The target was a DUF2147 domain-containing protein from Muriicola.

Target sequence: MLMDLSAQSVLGLWKTIDDVTEKPKSILEIYEKDGELFAKVVEILVDGREDALCVKCKGPKKDQPIEGMIVFSGLQKIGENEYGDGTILDPESGKEYRCKIFINPENPNQLKVRGYVAFFFRTQIWRRVSS

Starting nanobody, numbered sequentially along its chain: QVQLVESGGGLVQAGGSLRLSCAASGSISRLLGMSWYRQAPGKQRELVAAIRSGGDTFYADSVKGRFTISRGNAKNTVYLQMNSLSVEDTAVYYCAAFVDDRGDYFFDVPIEVYWGQGTQVTVSS

Modelled complex:
Amino acid sequence: MLMDLSAQSVLGLWKTIDDVTEKPKSILEIYEKDGELFAKVVEILVDGREDALCVKCKGPKKDQPIEGMIVFSGLQKIGENEYGDGTILDPESGKEYRCKIFINPENPNQLKVRGYVAFFFRTQIWRRVSS
Amino acid sequence: QVQLVESGGGLVQAGGSLRLSCAASGSISRLLGMSWYRQAPGKQRELVAAIRSGGDTFYADSVKGRFTISRGNAKNTVYLQMNSLSVEDTAVYYCAAFVDDRGDYFFDVPIEVYWGQGTQVTVSS
Repeated sequence: MLMDLSAQSVLGLWKTIDDVTEKPKSILEIYEKDGELFAKVVEILVDGREDALCVKCKGPKKDQPIEGMIVFSGLQKIGENEYGDGTILDPESGKEYRCKIFINPENPNQLKVRGYVAFFFRTQIWRRVSS
Repeated sequence: QVQLVESGGGLVQAGGSLRLSCAASGSISRLLGMSWYRQAPGKQRELVAAIRSGGDTFYADSVKGRFTISRGNAKNTVYLQMNSLSVEDTAVYYCAAFVDDRGDYFFDVPIEVYWGQGTQVTVSS
């Protein structure tokens, strides 16, 4: 069953926020194509980093502009407004992390993005861009 | 920066016990947890046991019931009590610390892993 994209969907524009300084760092677009989720870095909001390259990436992404880069790979729907079993690329370190994403059920304007390394995980919150 | 110092390795006869210690220091306010890995010659490094800062534990099947991971009162110290050791437990044991690392430019996804230098455990028959 298709959900209304405006209220509870993972799709659309999301702002990442530094959890210490509370300043916005980037805007990403999450979209679906042929059943697969993608997240593209649409804008870098940190002054002086607008032209940053993925110098630590491997393969075709090495030394490519971070703006415009796709950072999700292989995410599969595993529940209502929840995707997992894929990876997120951190363009700053060039490392990929297994990840799960899901809408915060208490606030649909918050996307929880959880990265894993082995037995350990970290959850960050991306905030829906209002427009 | 995180520094890890392991201790407690050595030579022990089969059936014996050892207790490994690992102390973490440095930038550890965002510590997610700590773990022990081991690597025998010619083998890949393997997870042995882990403990999250919240207390949850994990054990590899090969050590379950014989090894116990615990956290000391010094918050950033973990121990591995190894009982009923056999020659198959011979390896270099590495402590690892998993730290919620702050990204500078885009998002705060990364988990950084810091490794100790390792401590040799040798089990003789």

Nothing here was measured, and all structures and effects on binding are a model's predictions.

## Variant 1: positions 100, 105 and 111

Three replacements in the binder's CDR3, D to L at position 100, Y to W at 105 and I to V at 111, were predicted to impair binding. W105 reached more target surface, but L100 lost the salt bridge to target R122, and the shorter V111 let go of target Y116, F121 and R122. The individual effects could not be separated. The starting design remained the baseline, the best so far, on which each variant was built.

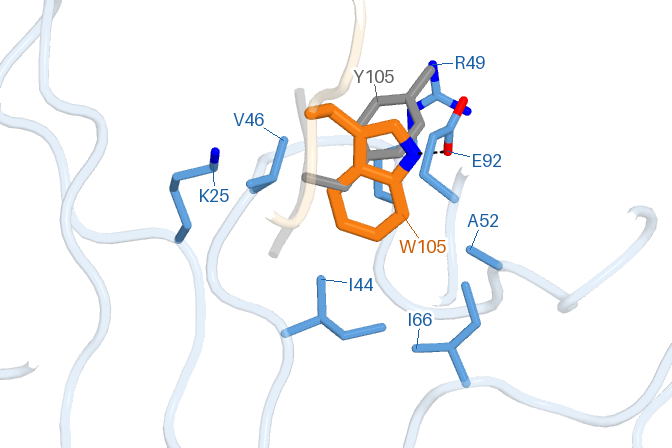
Y to W at position 105 near target I44, R49 and E92, with the old side chain gray, the new one orange and target residues blue. The close-ups each come from a single predicted structure, whose polar contacts are dashed; only those that persist from model to model count as bonds in the text.

## Variant 2: position 100

With D to A at position 100, the modelled interaction got much stronger. Alanine still rested against target R122 without the salt bridge, and binder P110 gained a backbone hydrogen bond to that arginine. A small, neutral residue may have let the loop settle better. This became the baseline.

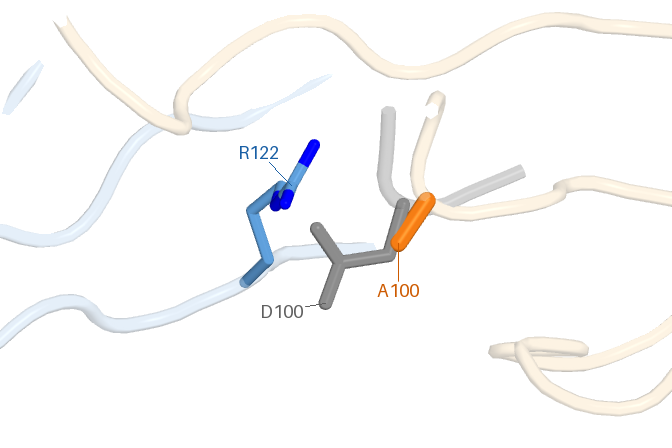
D to A at position 100 beside target R122.

## Variant 3: positions 52, 98 and 105

Combining R to M at position 52, F to L at 98 and Y to N at 105 was predicted to impair binding severely. Binder R52 had lain against target F119, F120 and F121, and binder F98 against target V117 and F120. The variant could not be placed reliably, so its contacts were unknown.

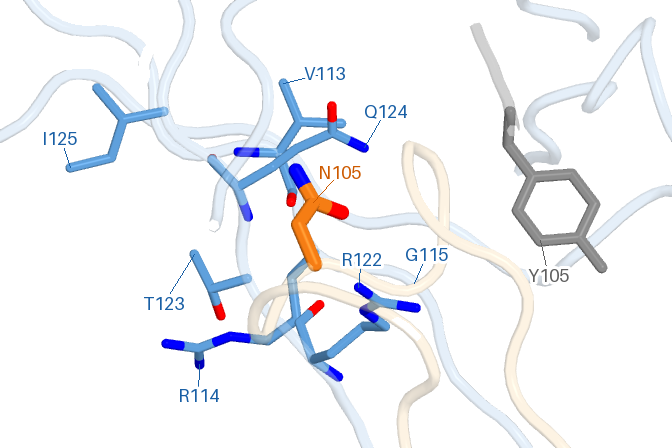
Y to N at position 105, overlaid on the baseline pose, with target R122 and Q124.

## Variant 4: position 35

S to V at position 35, in CDR1, made the modelled interaction much weaker. Valine touched target F120 as serine had, but binder A50 lost contact with that ring, and binder R52 no longer packed against target F119. The branched side chain probably crowded a snug site.

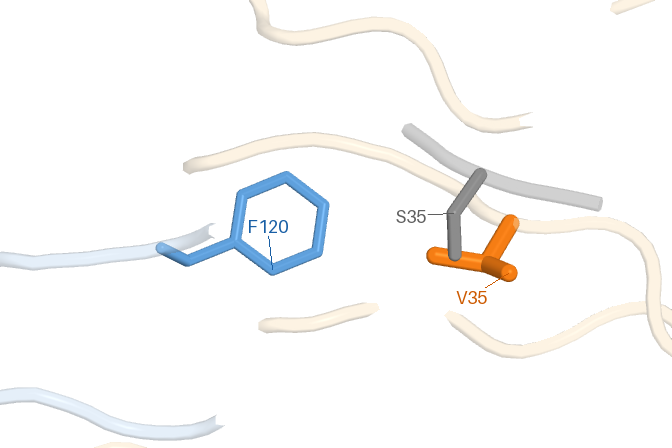
S to V at position 35 beside target F120.

## Variant 5: position 105

On its own, Y to N at position 105 left predicted binding about the same. Packing against target E92 disappeared, while the backbone hydrogen bond to target K25 survived. The ring apparently mattered little in this baseline, which pointed to positions 52 or 98 as the trouble in variant 3. The baseline was kept.

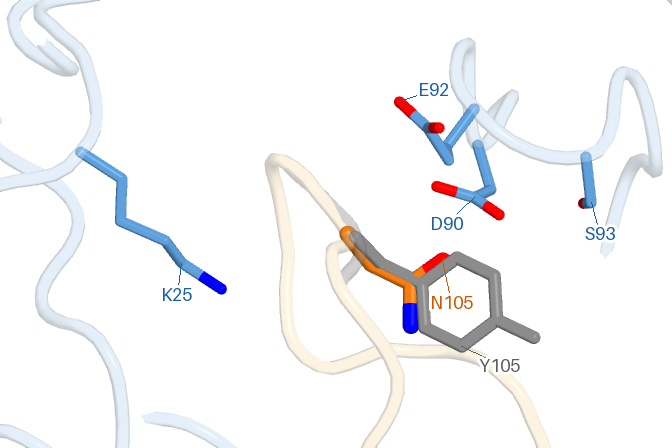
Y to N at position 105 with target K25 and E92.

## Variant 6: position 58

F to P at position 58, in CDR2, was predicted to impair binding. Proline still met target F119, but binder R52 slipped off target F121. Losing an aromatic partner for F119, or constraining the backbone, could account for this.

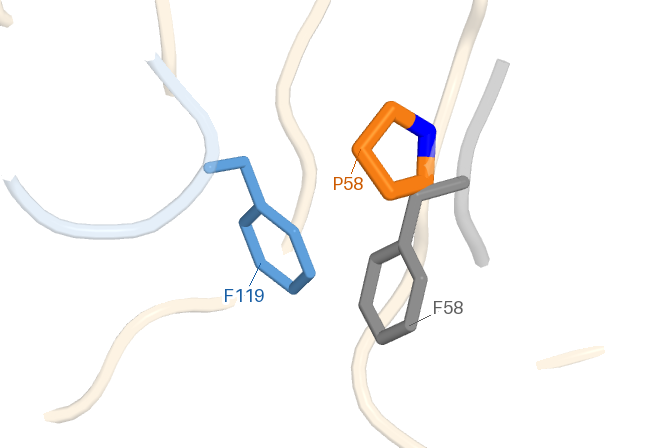
F to P at position 58 beside target F119.

## Variant 7: positions 105, 106 and 108

After Y to N at position 105, F to K at 106 and D to I at 108, the modelled interaction got far weaker. Lysine abandoned the largely hydrophobic patch around target I44, I66 and P91. Isoleucine lay against target I88 and D90, giving up aspartate's polar links to target D19, K25, R122 and Q124. Since N105 alone had been tolerated, these replacements were the likelier causes.

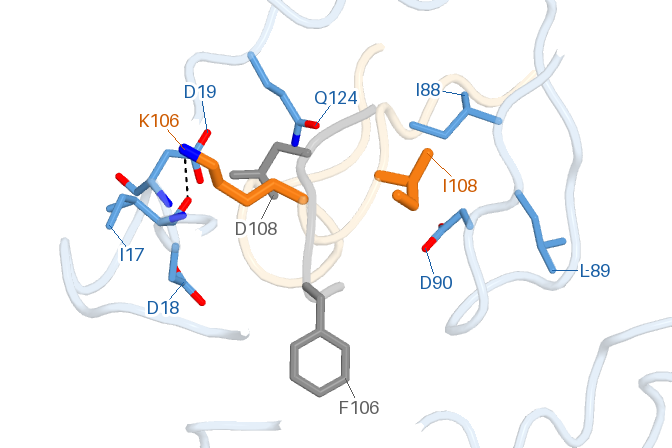
D to I at position 108 and F to K at 106, with the baseline binder overlaid on the new pose near target D18, I88 and D90.

## Variant 8: positions 30, 109 and 110

R to K at position 30, V to D at 109 and P to K at 110 left the modelled interaction essentially unchanged. K30 lost the salt bridge to target D19, and D109 traded hydrophobic packing for a place near the like-charged target D90. New salt bridges from K110 to target D90 and E92 may have compensated. None of the replacements was carried forward.

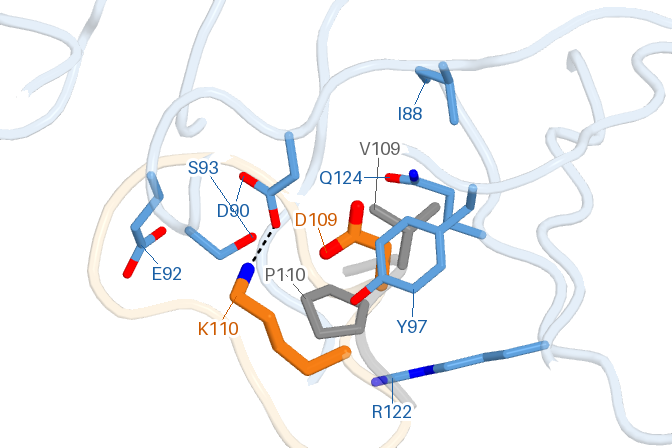
P to K at position 110 and V to D at 109 with target D90, E92 and Y97.

## Variant 9: positions 32, 58 and 112

Together, L to S at position 32, F to I at 58 and E to N at 112 were predicted to impair binding greatly. Binder L32 and F58 had touched target F120 and F119, respectively, while binder E112 only grazed target K95. Poorer cover for those rings was a plausible cause, but no dependable structure emerged to check it.

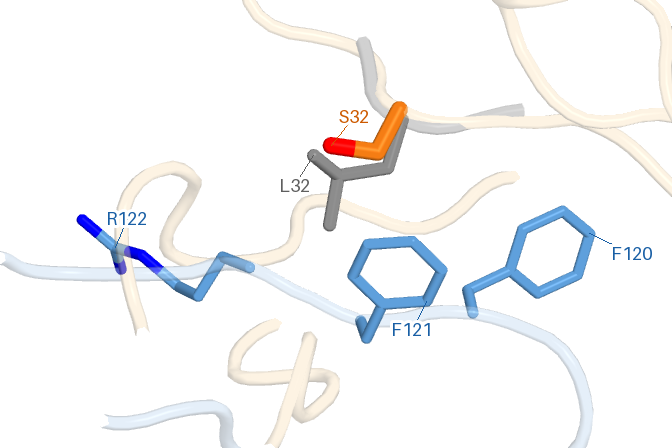
L to S at position 32, overlaid on the baseline pose, with target F120, F121 and R122.

## Variant 10: position 106

F to V at position 106 was predicted to improve binding. Valine stayed against target P91, and its backbone formed hydrogen bonds to target T16, S26 and E92. Meanwhile, binder Y105 took over target I44, A52 and I66 from the departed phenylalanine. The smaller residue seemed to bring the backbone closer while freeing the patch for its neighbour. The baseline now carried A100 and V106.

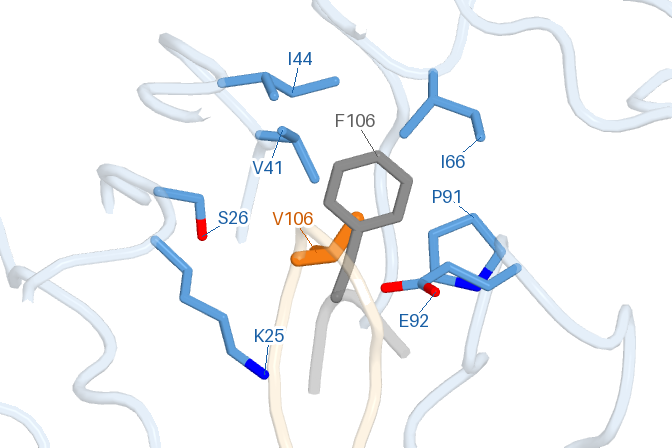
F to V at position 106 with target S26, I44, I66, P91 and E92.

## Variant 11: position 108

With D to N at position 108, the modelled interaction got weaker. Asparagine preserved the backbone hydrogen bonds to target R122 and Q124, but the salt bridge to target K25 became a hydrogen bond. Because the two side chains have similar shapes, the charge appeared useful, even with target D18 and D19 nearby.

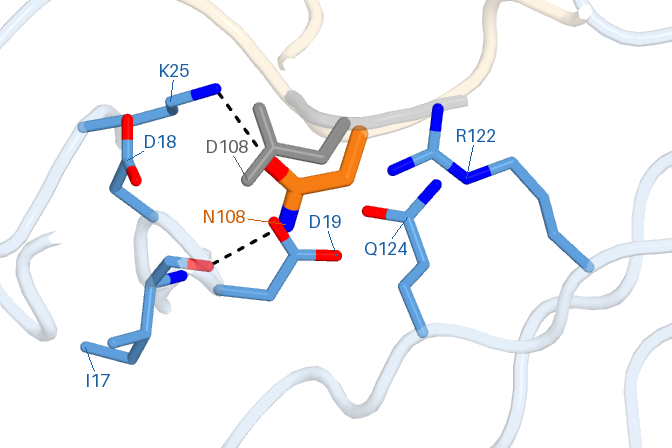
D to N at position 108 with target D19, K25 and Q124.

## Variant 12: positions 102, 105 and 112

R to I at position 102, Y to L at 105 and E to P at 112 weakened the modelled interaction sharply. They removed the charges that had paired with target D18 and K95, along with the ring now covering target I44 and I66. The resulting complex was too uncertain to show which loss mattered.

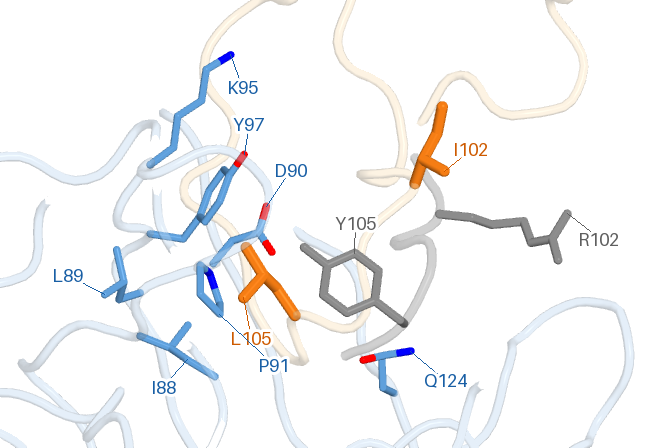
Y to L at position 105 and R to I at 102, overlaid on the baseline pose, with target D90, K95 and Y97.

## Variant 13: position 110

P to H at position 110 made no appreciable difference to predicted binding. Histidine hydrogen-bonded to target Y97 and kept the backbone link to target R122, but binder V109 lost target I88 and binder E112 lost its salt bridge to target K95. Gains and losses seemed to cancel, and proline stayed.

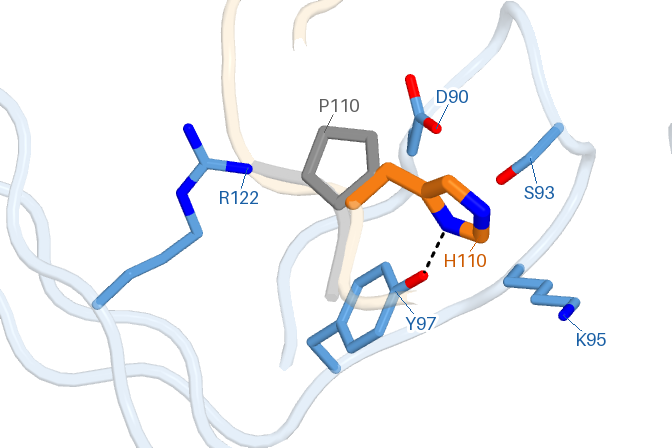
P to H at position 110 with target K95, Y97 and R122.

## Variant 14: position 57

With T to V at position 57, the modelled interaction held steady. Either residue only brushed target F119, so exchanging a hydroxyl for a methyl group presumably had little to act on. The baseline kept threonine.

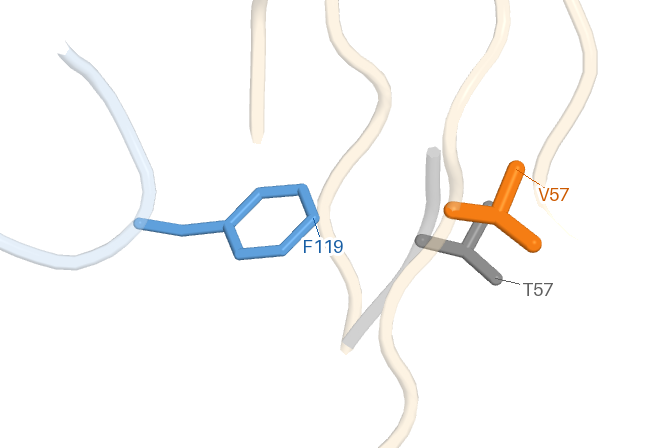
T to V at position 57 near target F119.

## Variant 15: positions 98, 105 and 113

The set of F to L at position 98, Y to V at 105 and V to S at 113 was predicted to impair binding. L98 no longer reached target V117, V105 lost target V46, A52 and E92, and S113 gave up a marginal contact with target V117. Shrinking the aromatic side chains probably left hydrophobic surface uncovered, though no replacement was isolated.

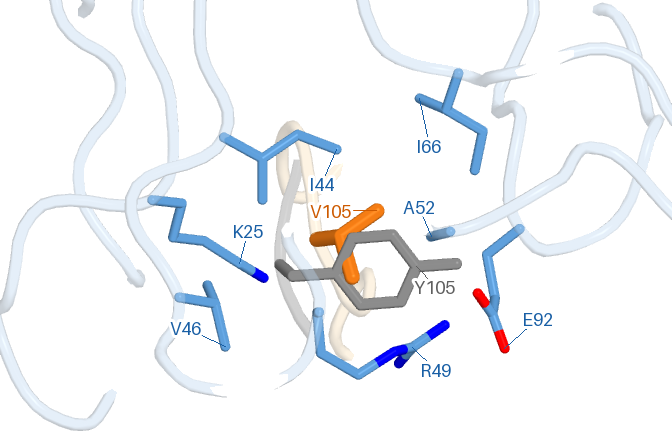
Y to V at position 105 with target I44, V46, A52 and E92.

## Variant 16: position 108

D to P at position 108 made the modelled interaction far weaker. Backbone hydrogen bonds to target R122 and Q124 persisted, but the links to target K25 and D19 vanished. Unlike asparagine, proline offered that lysine no polar side chain, which may explain the larger penalty.

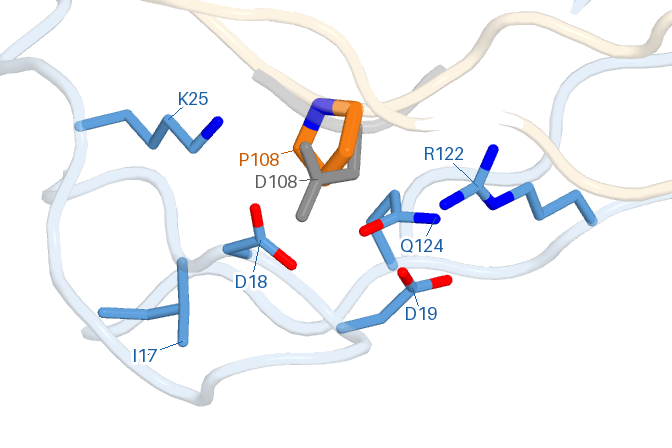
D to P at position 108 with target D19, K25, R122 and Q124.

## Variant 17: positions 98, 101 and 109

F to Y at position 98, D to R at 101 and V to I at 109 were together predicted to improve binding. Y98 kept the ring against target V117 and F120, and R101 kept a backbone hydrogen bond to target R122. The longer I109 reached target V113 as well as I88 and Y97. Fuller packing may have helped, but the credit belonged to the set, which joined the baseline.

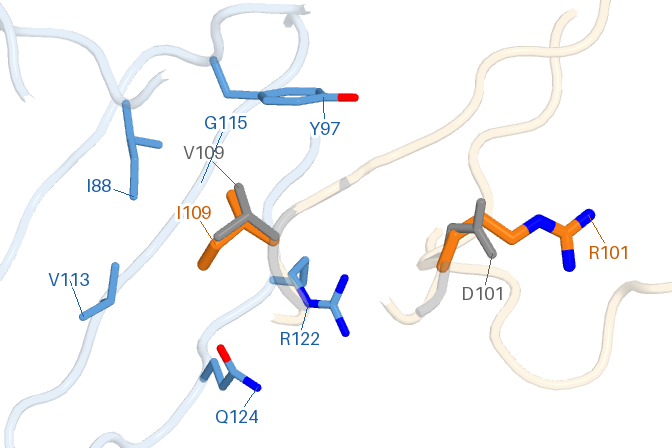
V to I at position 109 and D to R at 101 with target I88, Y97, V113 and R122.

## What the predictions favored

Variant 17 was the best overall, carrying Y98, A100, R101, V106 and I109, with a modelled interaction far stronger than the starting design's.

Final sequence: QVQLVESGGGLVQAGGSLRLSCAASGSISRLLGMSWYRQAPGKQRELVAAIRSGGDTFYADSVKGRFTISRGNAKNTVYLQMNSLSVEDTAVYYCAAYVARRGDYVFDIPIEVYWGQGTQVTVSS

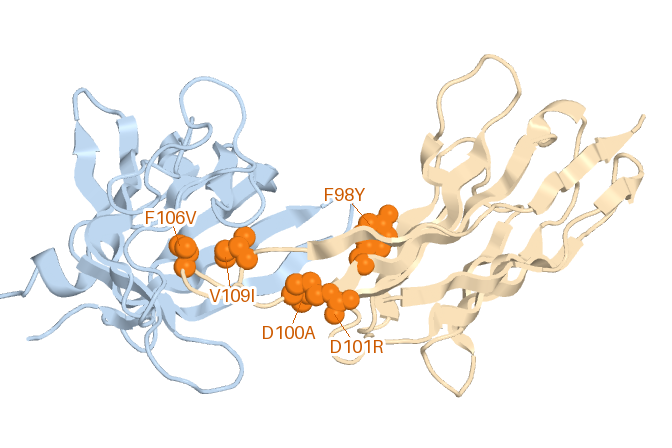
The whole final complex, with the target pale blue, the binder pale orange and side chains that differ from the start as orange spheres.

CDR3 carried most of the interface. The predictions favored a small, neutral alanine at binder position 100, aspartate at 108 facing target K25, and a compact valine at 106 with tyrosine at 105 covering target I44 and I66. Binder F107, never replaced, and I109 supplied hydrophobic packing around target I88.

Around target F119 and F120, the predictions favored a small serine at binder position 35 and, less certainly, aromatic rings at 58 and 98 and arginine at 52. Binder positions 57 and 110 tolerated the replacements tried. The changes to avoid, by these predictions, were added bulk at 35, proline at 58, loss of the charge at 108, and removing several large contact side chains at once.